The starting design is a nanobody that sits against a largely helical face of a bacterial HTH marR-type domain-containing protein. Every structure and outcome here is computed, so all statements about binding are predictions and none is a measurement.

Target: MKSSDWRVFVYLSHHQNSTLAPICEFYQMDKAILSRVVSKLAKLEYIEFLKADDKREKIITLSAKGKEIFFDANVCIRKYEKEILDILDEQDQEVLLKLLDYINEKI

Starting binder: QVQLAESGGGLVQPGGSLRLSCSASGGTSFFYISGWYRQAPGKQRELVASIRGGSSGKTNYADSVKGRFTISRDNVEKRVYLEMNNLKPEDTAVYYCNAELLFGLYWGQGTQVTVSS

A model of the two together, with the target as the first chain:
Amino acid sequence: MKSSDWRVFVYLSHHQNSTLAPICEFYQMDKAILSRVVSKLAKLEYIEFLKADDKREKIITLSAKGKEIFFDANVCIRKYEKEILDILDEQDQEVLLKLLDYINEKI
Amino acid sequence: QVQLAESGGGLVQPGGSLRLSCSASGGTSFFYISGWYRQAPGKQRELVASIRGGSSGKTNYADSVKGRFTISRDNVEKRVYLEMNNLKPEDTAVYYCNAELLFGLYWGQGTQVTVSS
């Protein structure tokens, strides 16, 4: 699972129903990338499309399966990232987070 | 364990101001993205404001709070703030601090803000 896939999970976990534009704005994510992520997650049955007016953009939400996967994955991710950061002193943590933020902005 | 804690909520009259603060315990001081969310009784939780980590510090605000609320980060004190000015009864809600560290999502327990005439 790529970081962009996970960001979509995170967003939908606490924004529930959404179209694509708010997600793009929130994460400063390329719309084409987001569209591909949504298609992939829908094929895996982690997200669902809600019925809307014929001409409107589709509304997406986490499926029951997607919510379960999100909860389990988030518990594991929080544990592992804390273990990684605990190896580093505060100065090295700052450097790591700055580098990750920089990399995420370029990708 | 990384845990988020909110403070600064309370009761204010319309037109008043409050400053909310969010701090993290259990390790790290810095997050990829931090935000404030609110939930009024019987309403869905909504984004109020977010601030990206790193040098950009880019912010995002809900339309309903633009010009009245300001999110900021203090890297020395390791806190994220929400300055709320010109408060309206519609701003009454539980306000939650939220953050993404590297990838994991964390929430605080919430702090009540009540704007009452």

Numbering is sequential along each chain rather than by an antibody scheme. In the binder's CDR3, E100 forms a salt bridge with target R7, and the backbone of residues 102 to 104 hydrogen-bonds to target E81. In CDR1, F30 rests on target L97 and I33 on target F26. CDR2 reaches target Q28, and the framework meets target H14 and H15. Each variant is made from the best design so far, the parent sequence, and compared with it.

## Variant 1

What does G53->R do in the binder's CDR2?

Prediction: It is disfavored by the calculation. Glycine only grazes target D101, whereas arginine forms a salt bridge with it. However, binder E100 loses contact with target V10, and binder G26 loses a backbone hydrogen bond to target K82. Such losses may outweigh the new charge pair.

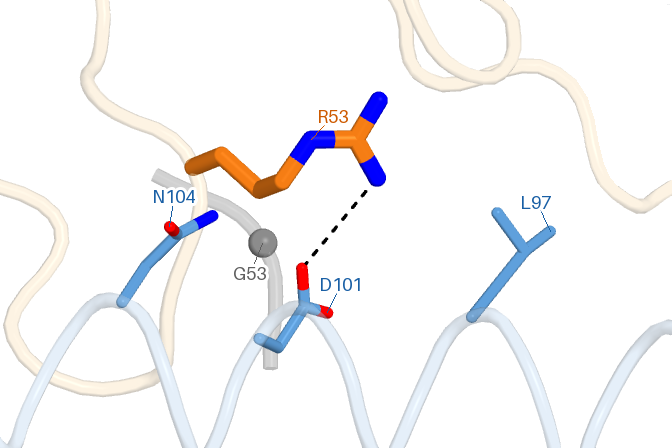
G53->R near target L97, D101 and N104, with the old side chain gray, the new one orange and target residues blue. Here and below, any dashes link polar atoms that lie close in one sampled model; only those that persist from model to model count as bonds in the text.

## Variant 2

How does F103->P fare in CDR3?

Prediction: The calculation strongly disfavors it and finds no reliable pose. Phenylalanine lies against target S3, W6 and R7, with backbone hydrogen bonds to target W6 and E81. Proline lacks both the aromatic ring and a backbone NH, which probably undermines this arrangement.

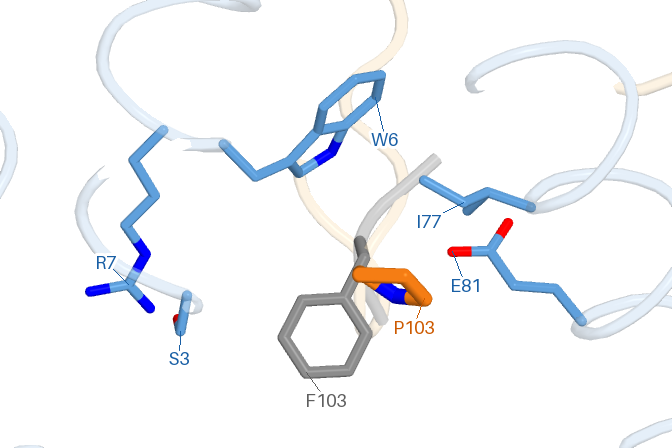
F103->P with target S3, W6, R7 and E81.

## Variant 3

What follows from shortening a CDR3 acid with E100->D?

Prediction: This substitution is strongly disfavored. Glutamate pairs with target R7, touches target V10 and hydrogen-bonds to target Y27, but with aspartate the binder cannot be placed confidently. Both are negative, so side-chain geometry seems to matter beyond charge.

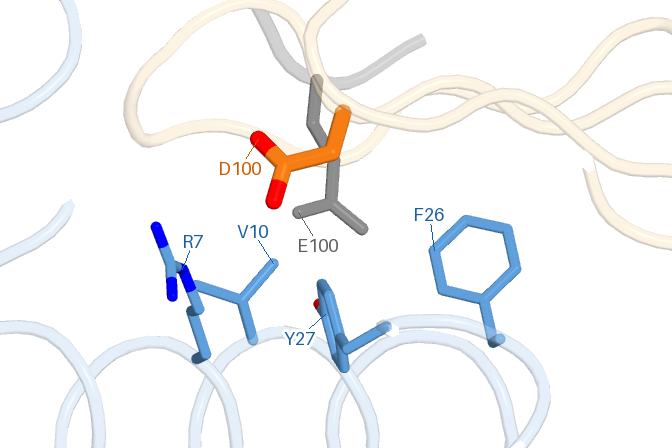
E100->D with target R7, V10 and Y27.

## Variant 4

What is the effect of Y32->R in CDR1?

Prediction: The calculation is about indifferent, and the parent sequence stays. Tyrosine contacts target R7 and N104. Arginine puts a like charge beside target R7, which loses its bonds to binder E100 and L102. The contacts do not explain why this costs so little.

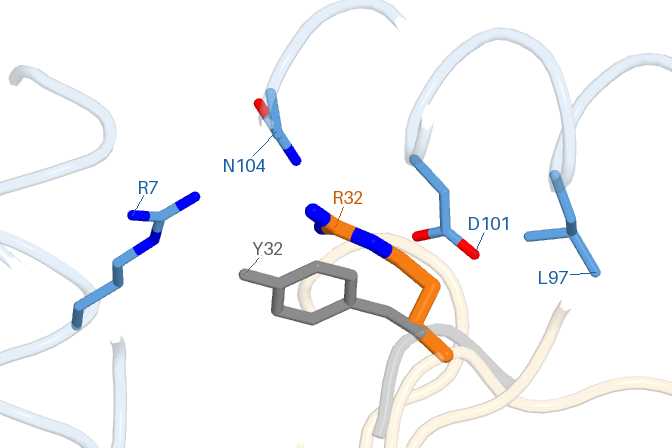
Y32->R with target R7, D101 and N104.

## Variant 5

What happens when G104->N adds a side chain to CDR3?

Prediction: It is favored by the calculation and enters the parent sequence. The backbone bond to target E81 persists, and the new amide hydrogen-bonds to target N74, a plausible source of the gain. Elsewhere, binder Y32 gains contacts with target L97 and L100, while a few others lapse.

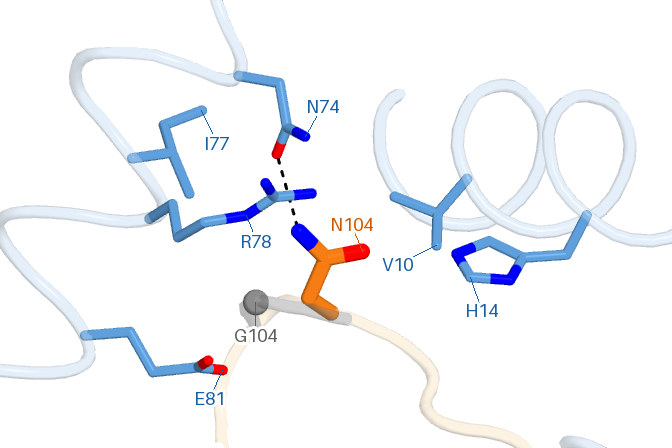
G104->N with target N74, R78 and E81.

## Variant 6

How does the binder respond to N98->K at the base of CDR3?

Prediction: Lysine is heavily disfavored. Either residue contacts target F26, but the pose shifts and binder F30 leaves target Q93 and L97. A longer, charged side chain may be hard to house here without moving the binder.

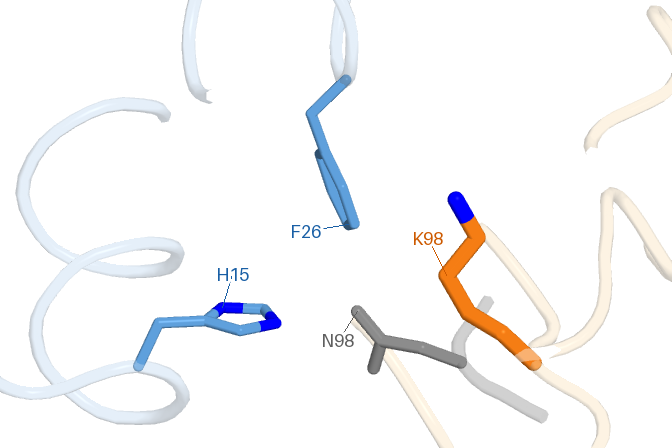
N98->K beside target H15 and F26.

## Variant 7

What does K58->T change in CDR2?

Prediction: It is neither favored nor disfavored, so lysine stays. The backbone hydrogen bond to target Q28 survives, and threonine adds some packing there. An interaction made by the main chain may depend little on the side chain.

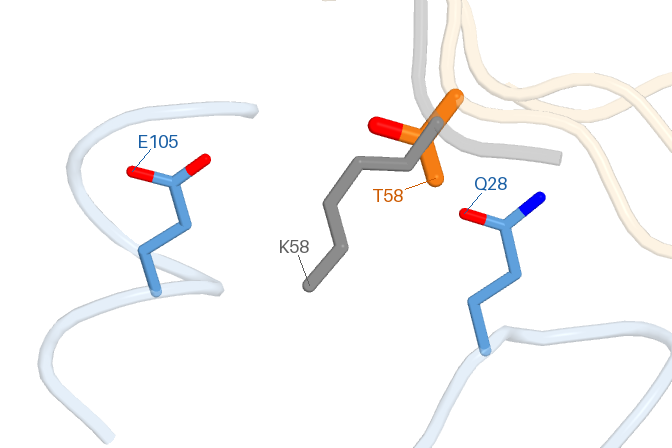
K58->T beside target Q28 and E105.

## Variant 8

What comes of G35->Y in CDR1?

Prediction: The calculation disfavors it by a wide margin. Glycine hardly reaches target F26, while tyrosine presses against it and bonds to its backbone. Yet binder I33 loses target F26 and Y27, and binder Y37 loses its hydrogen bond to target Y11. The ring probably crowds its neighbors.

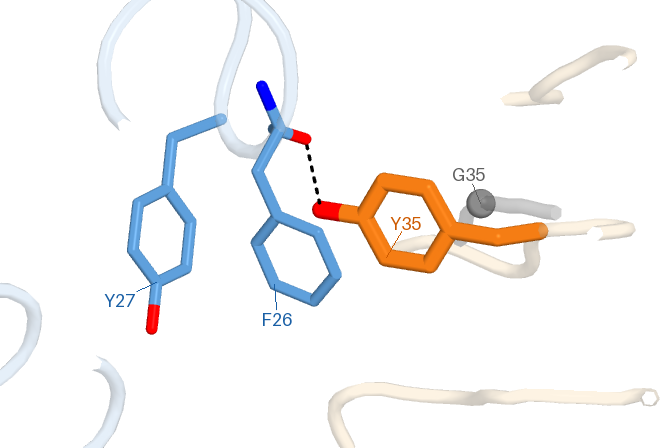
G35->Y with target F26 and Y27.

## Variant 9

How does the isomer swap I33->L fare in CDR1?

Prediction: Leucine is disfavored. It contacts target F26 and Y27 as isoleucine does, but binder S50 loses its contacts with target E25 and F26. Branching close to the backbone may fit this spot better.

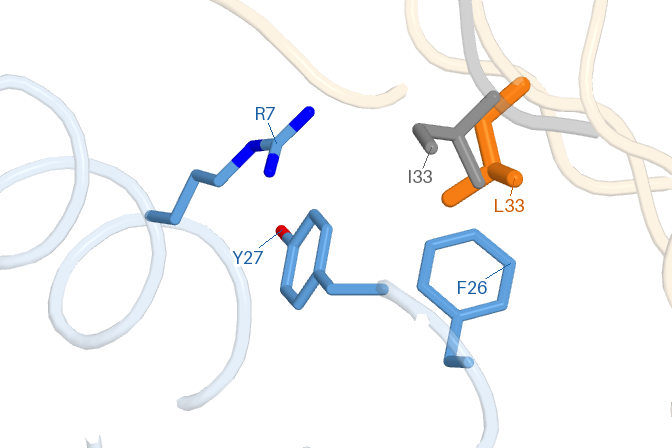
I33->L with target R7, F26 and Y27.

## Variant 10

What results from F31->L in CDR1?

Prediction: The calculation favors it, and it is carried forward. Both residues merely brush target L97. Binder R52 gains a hydrogen bond to the backbone of target Q28, while binder K78 loses its salt bridge to target E90. These contacts offer no clear explanation.

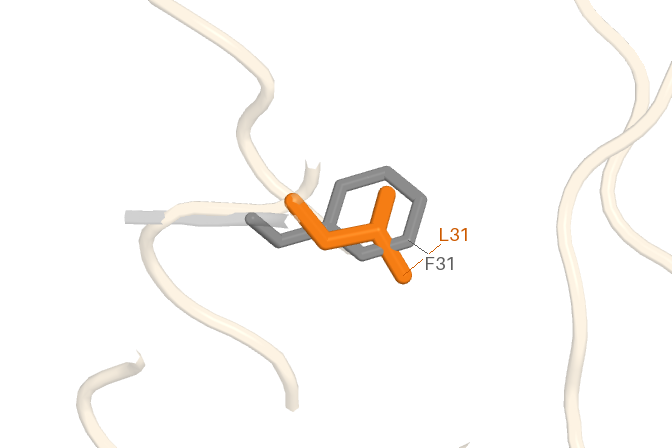
F31->L, with no target residue near enough to draw.

## Variant 11

What does A99->V do in CDR3?

Prediction: This variant is disfavored. Alanine has marginal contact with target F26, and valine has no consistent target contact. The salt bridge from binder K78 to target E90 returns, leaving the cause unclear.

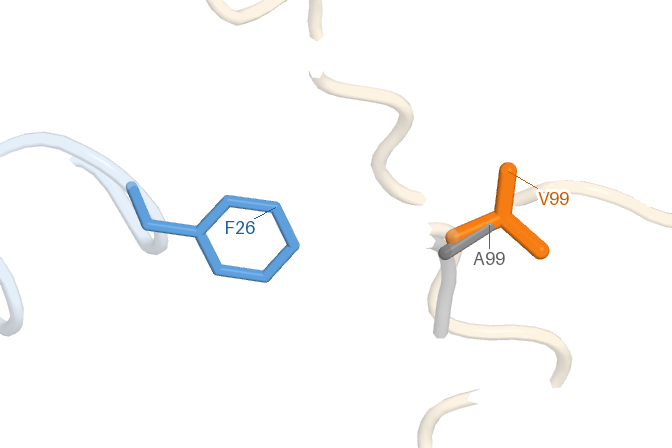
A99->V near target F26.

## Variant 12

How do the binder substitutions F30->E, Y32->W and L105->N fare together?

Prediction: The set is strongly disfavored. The pose shifts, and tryptophan, replacing a tyrosine bonded to target D101 and N104, takes over the patch around target L85, L96 and L97 that binder F30 covers in the parent sequence. The new glutamate sits near a like charge, target E90. Asparagine hydrogen-bonds to target Y27 but lacks leucine's packing against target V10, Y11 and H14. Losing two hydrophobic anchors may be costly, though no substitution is isolated.

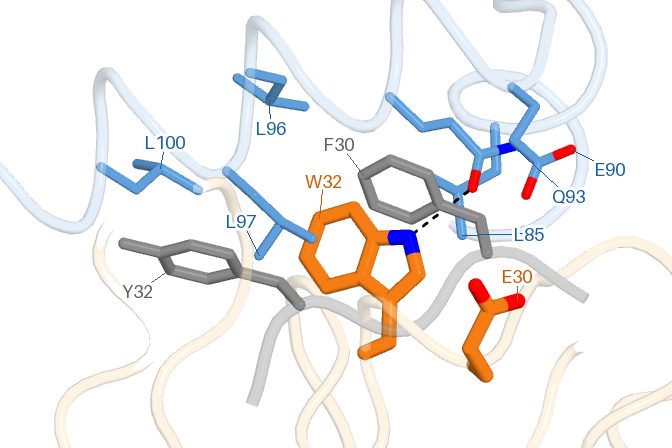
Y32->W and F30->E near target L85, E90 and L97, with the old binder overlaid on the new pose.

## Variant 13

What happens with E100->L in CDR3?

Prediction: The calculation disfavors it. The salt bridge to target R7 gives way to packing against target F26, and binder Y32 loses contacts with target D101 and N104. Nonpolar contact seems an incomplete replacement for glutamate, although the larger penalty for aspartate argues against a simple charge rule.

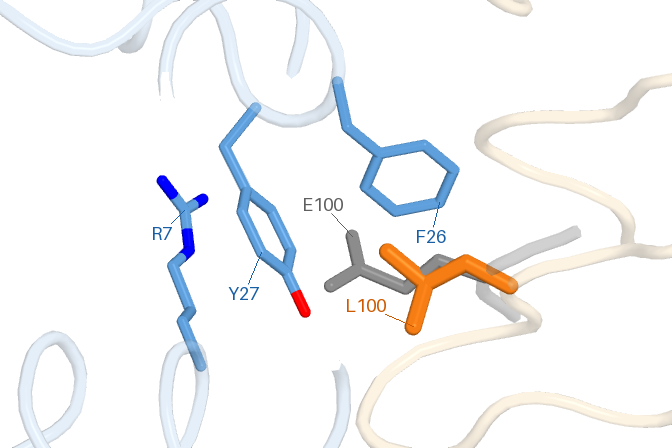
E100->L with target R7, F26 and Y27.

## Variant 14

What if the binder takes L31->F, E100->L and N104->F at once?

Prediction: Together they are heavily disfavored. Binder position 31 still only skims target L97, and the new leucine trades the salt bridge with target R7 for contact with target Y27. Binder F104 keeps the backbone bond to target E81 and lies against target F70, N74 and R78, but loses the amide's hydrogen bond. The first substitution reverses a favored one and the second is disfavored alone, so the third cannot be judged separately.

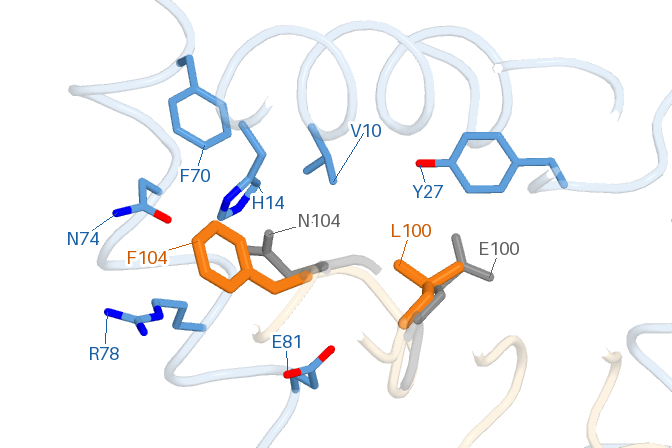
N104->F and E100->L with target Y27, F70, N74 and R78.

## Variant 15

What is the effect of I33->E in CDR1?

Prediction: Glutamate is strongly disfavored. Isoleucine's packing against target F26 and Y27 dwindles to a glancing touch on the former, and binder R52 and N60 lose hydrogen bonds to the nearby target backbone. A carboxylate probably suits this aromatic surface poorly.

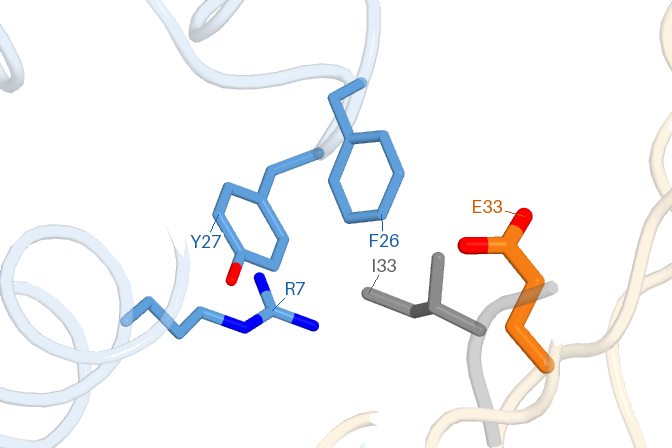
I33->E with target R7, F26 and Y27.

## Variant 16

What follows from combining G54->R, L102->P and Y106->F in the binder?

Prediction: The calculation strongly disfavors the combination and yields no dependable pose. In the parent sequence, glycine scarcely meets the target, leucine contacts target I84 and L85 with its backbone bonded to target E81, and tyrosine hydrogen-bonds to target R78 and E81. Removing a backbone NH and a hydroxyl may disrupt that network, but the effects cannot be separated.

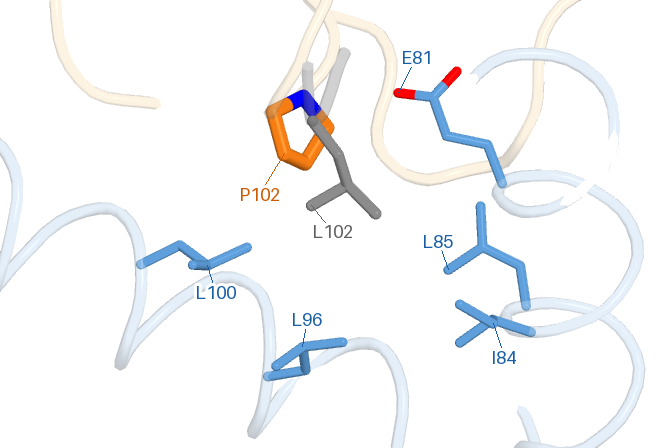
L102->P with target E81, I84 and L85.

## Variant 17

How does L105->G fare in CDR3?

Prediction: It is disfavored by a large margin, and the binder's placement becomes uncertain. Leucine nestles among target V10, Y11, H14 and F26. Glycine presumably leaves that space empty and loosens the loop.

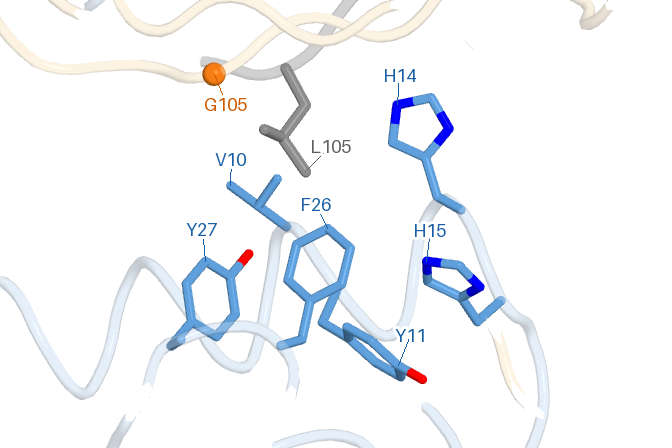
L105->G with target V10, Y11, H14 and F26.

## Variant 18

What do the binder substitutions I33->V, R52->K and L101->R do together?

Prediction: The calculation favors the set, and all three are kept. Valine retains target F26 but gives up target Y27. Lysine stays against target Q28, without arginine's hydrogen bond there, and forms a salt bridge with target D101 in place of E105. The new arginine lies along target E81 and L85 as leucine does. Binder S50 and N60 also gain contacts with target Q28. No single substitution can be credited.

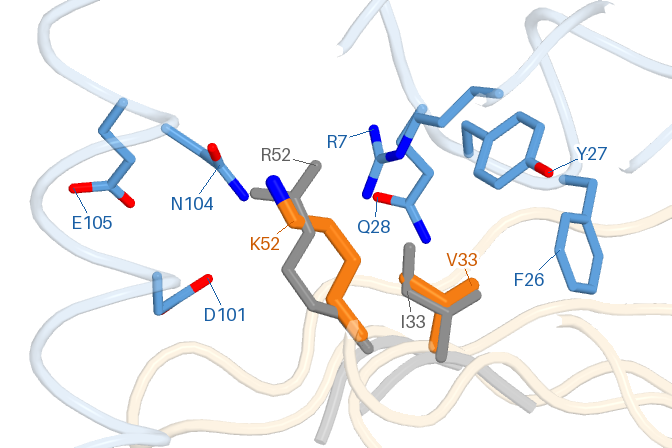
R52->K and I33->V with target F26, Q28, D101 and E105.

## What the predictions favor

Variant 18 is the best design overall and is strongly favored over the start. It carries F31->L, I33->V, R52->K, L101->R and G104->N, and its interface is modelled with confidence.

Final binder: QVQLAESGGGLVQPGGSLRLSCSASGGTSFLYVSGWYRQAPGKQRELVASIKGGSSGKTNYADSVKGRFTISRDNVEKRVYLEMNNLKPEDTAVYYCNAERLFNLYWGQGTQVTVSS

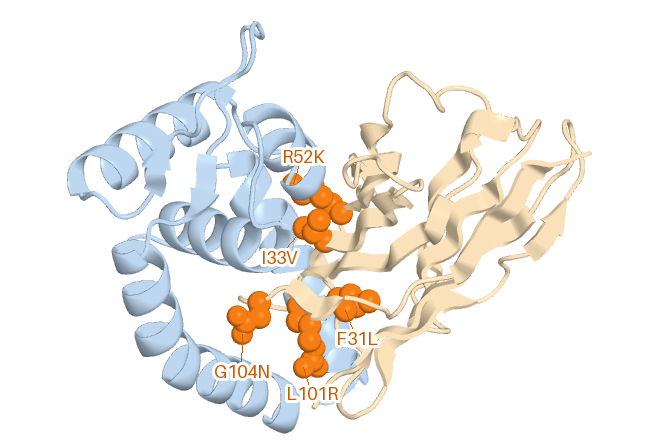
The final complex, with the target pale blue, the binder pale orange and side chains that differ from the start as orange spheres.

The predictions favor a CDR3 whose backbone at 102 to 104 bonds to target E81. Around it, they favor glutamate at 100 facing target R7, phenylalanine at 103 against target I77 and I84, and leucine at 105 beside target V10 and Y11. Asparagine is preferred to glycine at 104, although its bond to target N74 is absent from the final model.

Outside CDR3, the favored binder has aromatic residues at 30 and 32 over target L97 and L100, though arginine is tolerated at 32. It also has a beta-branched hydrophobic residue at 33 on target F26, and a positive side chain at 52 near target D101 and E105.

The calculation argues against proline in the CDR3 contact stretch, aspartate or leucine at 100, glycine at 105, an acid at 33, and the larger residues tried at 35, 53, 98 and 99. An added contact is a poor guide on its own, because it can come at the expense of existing ones.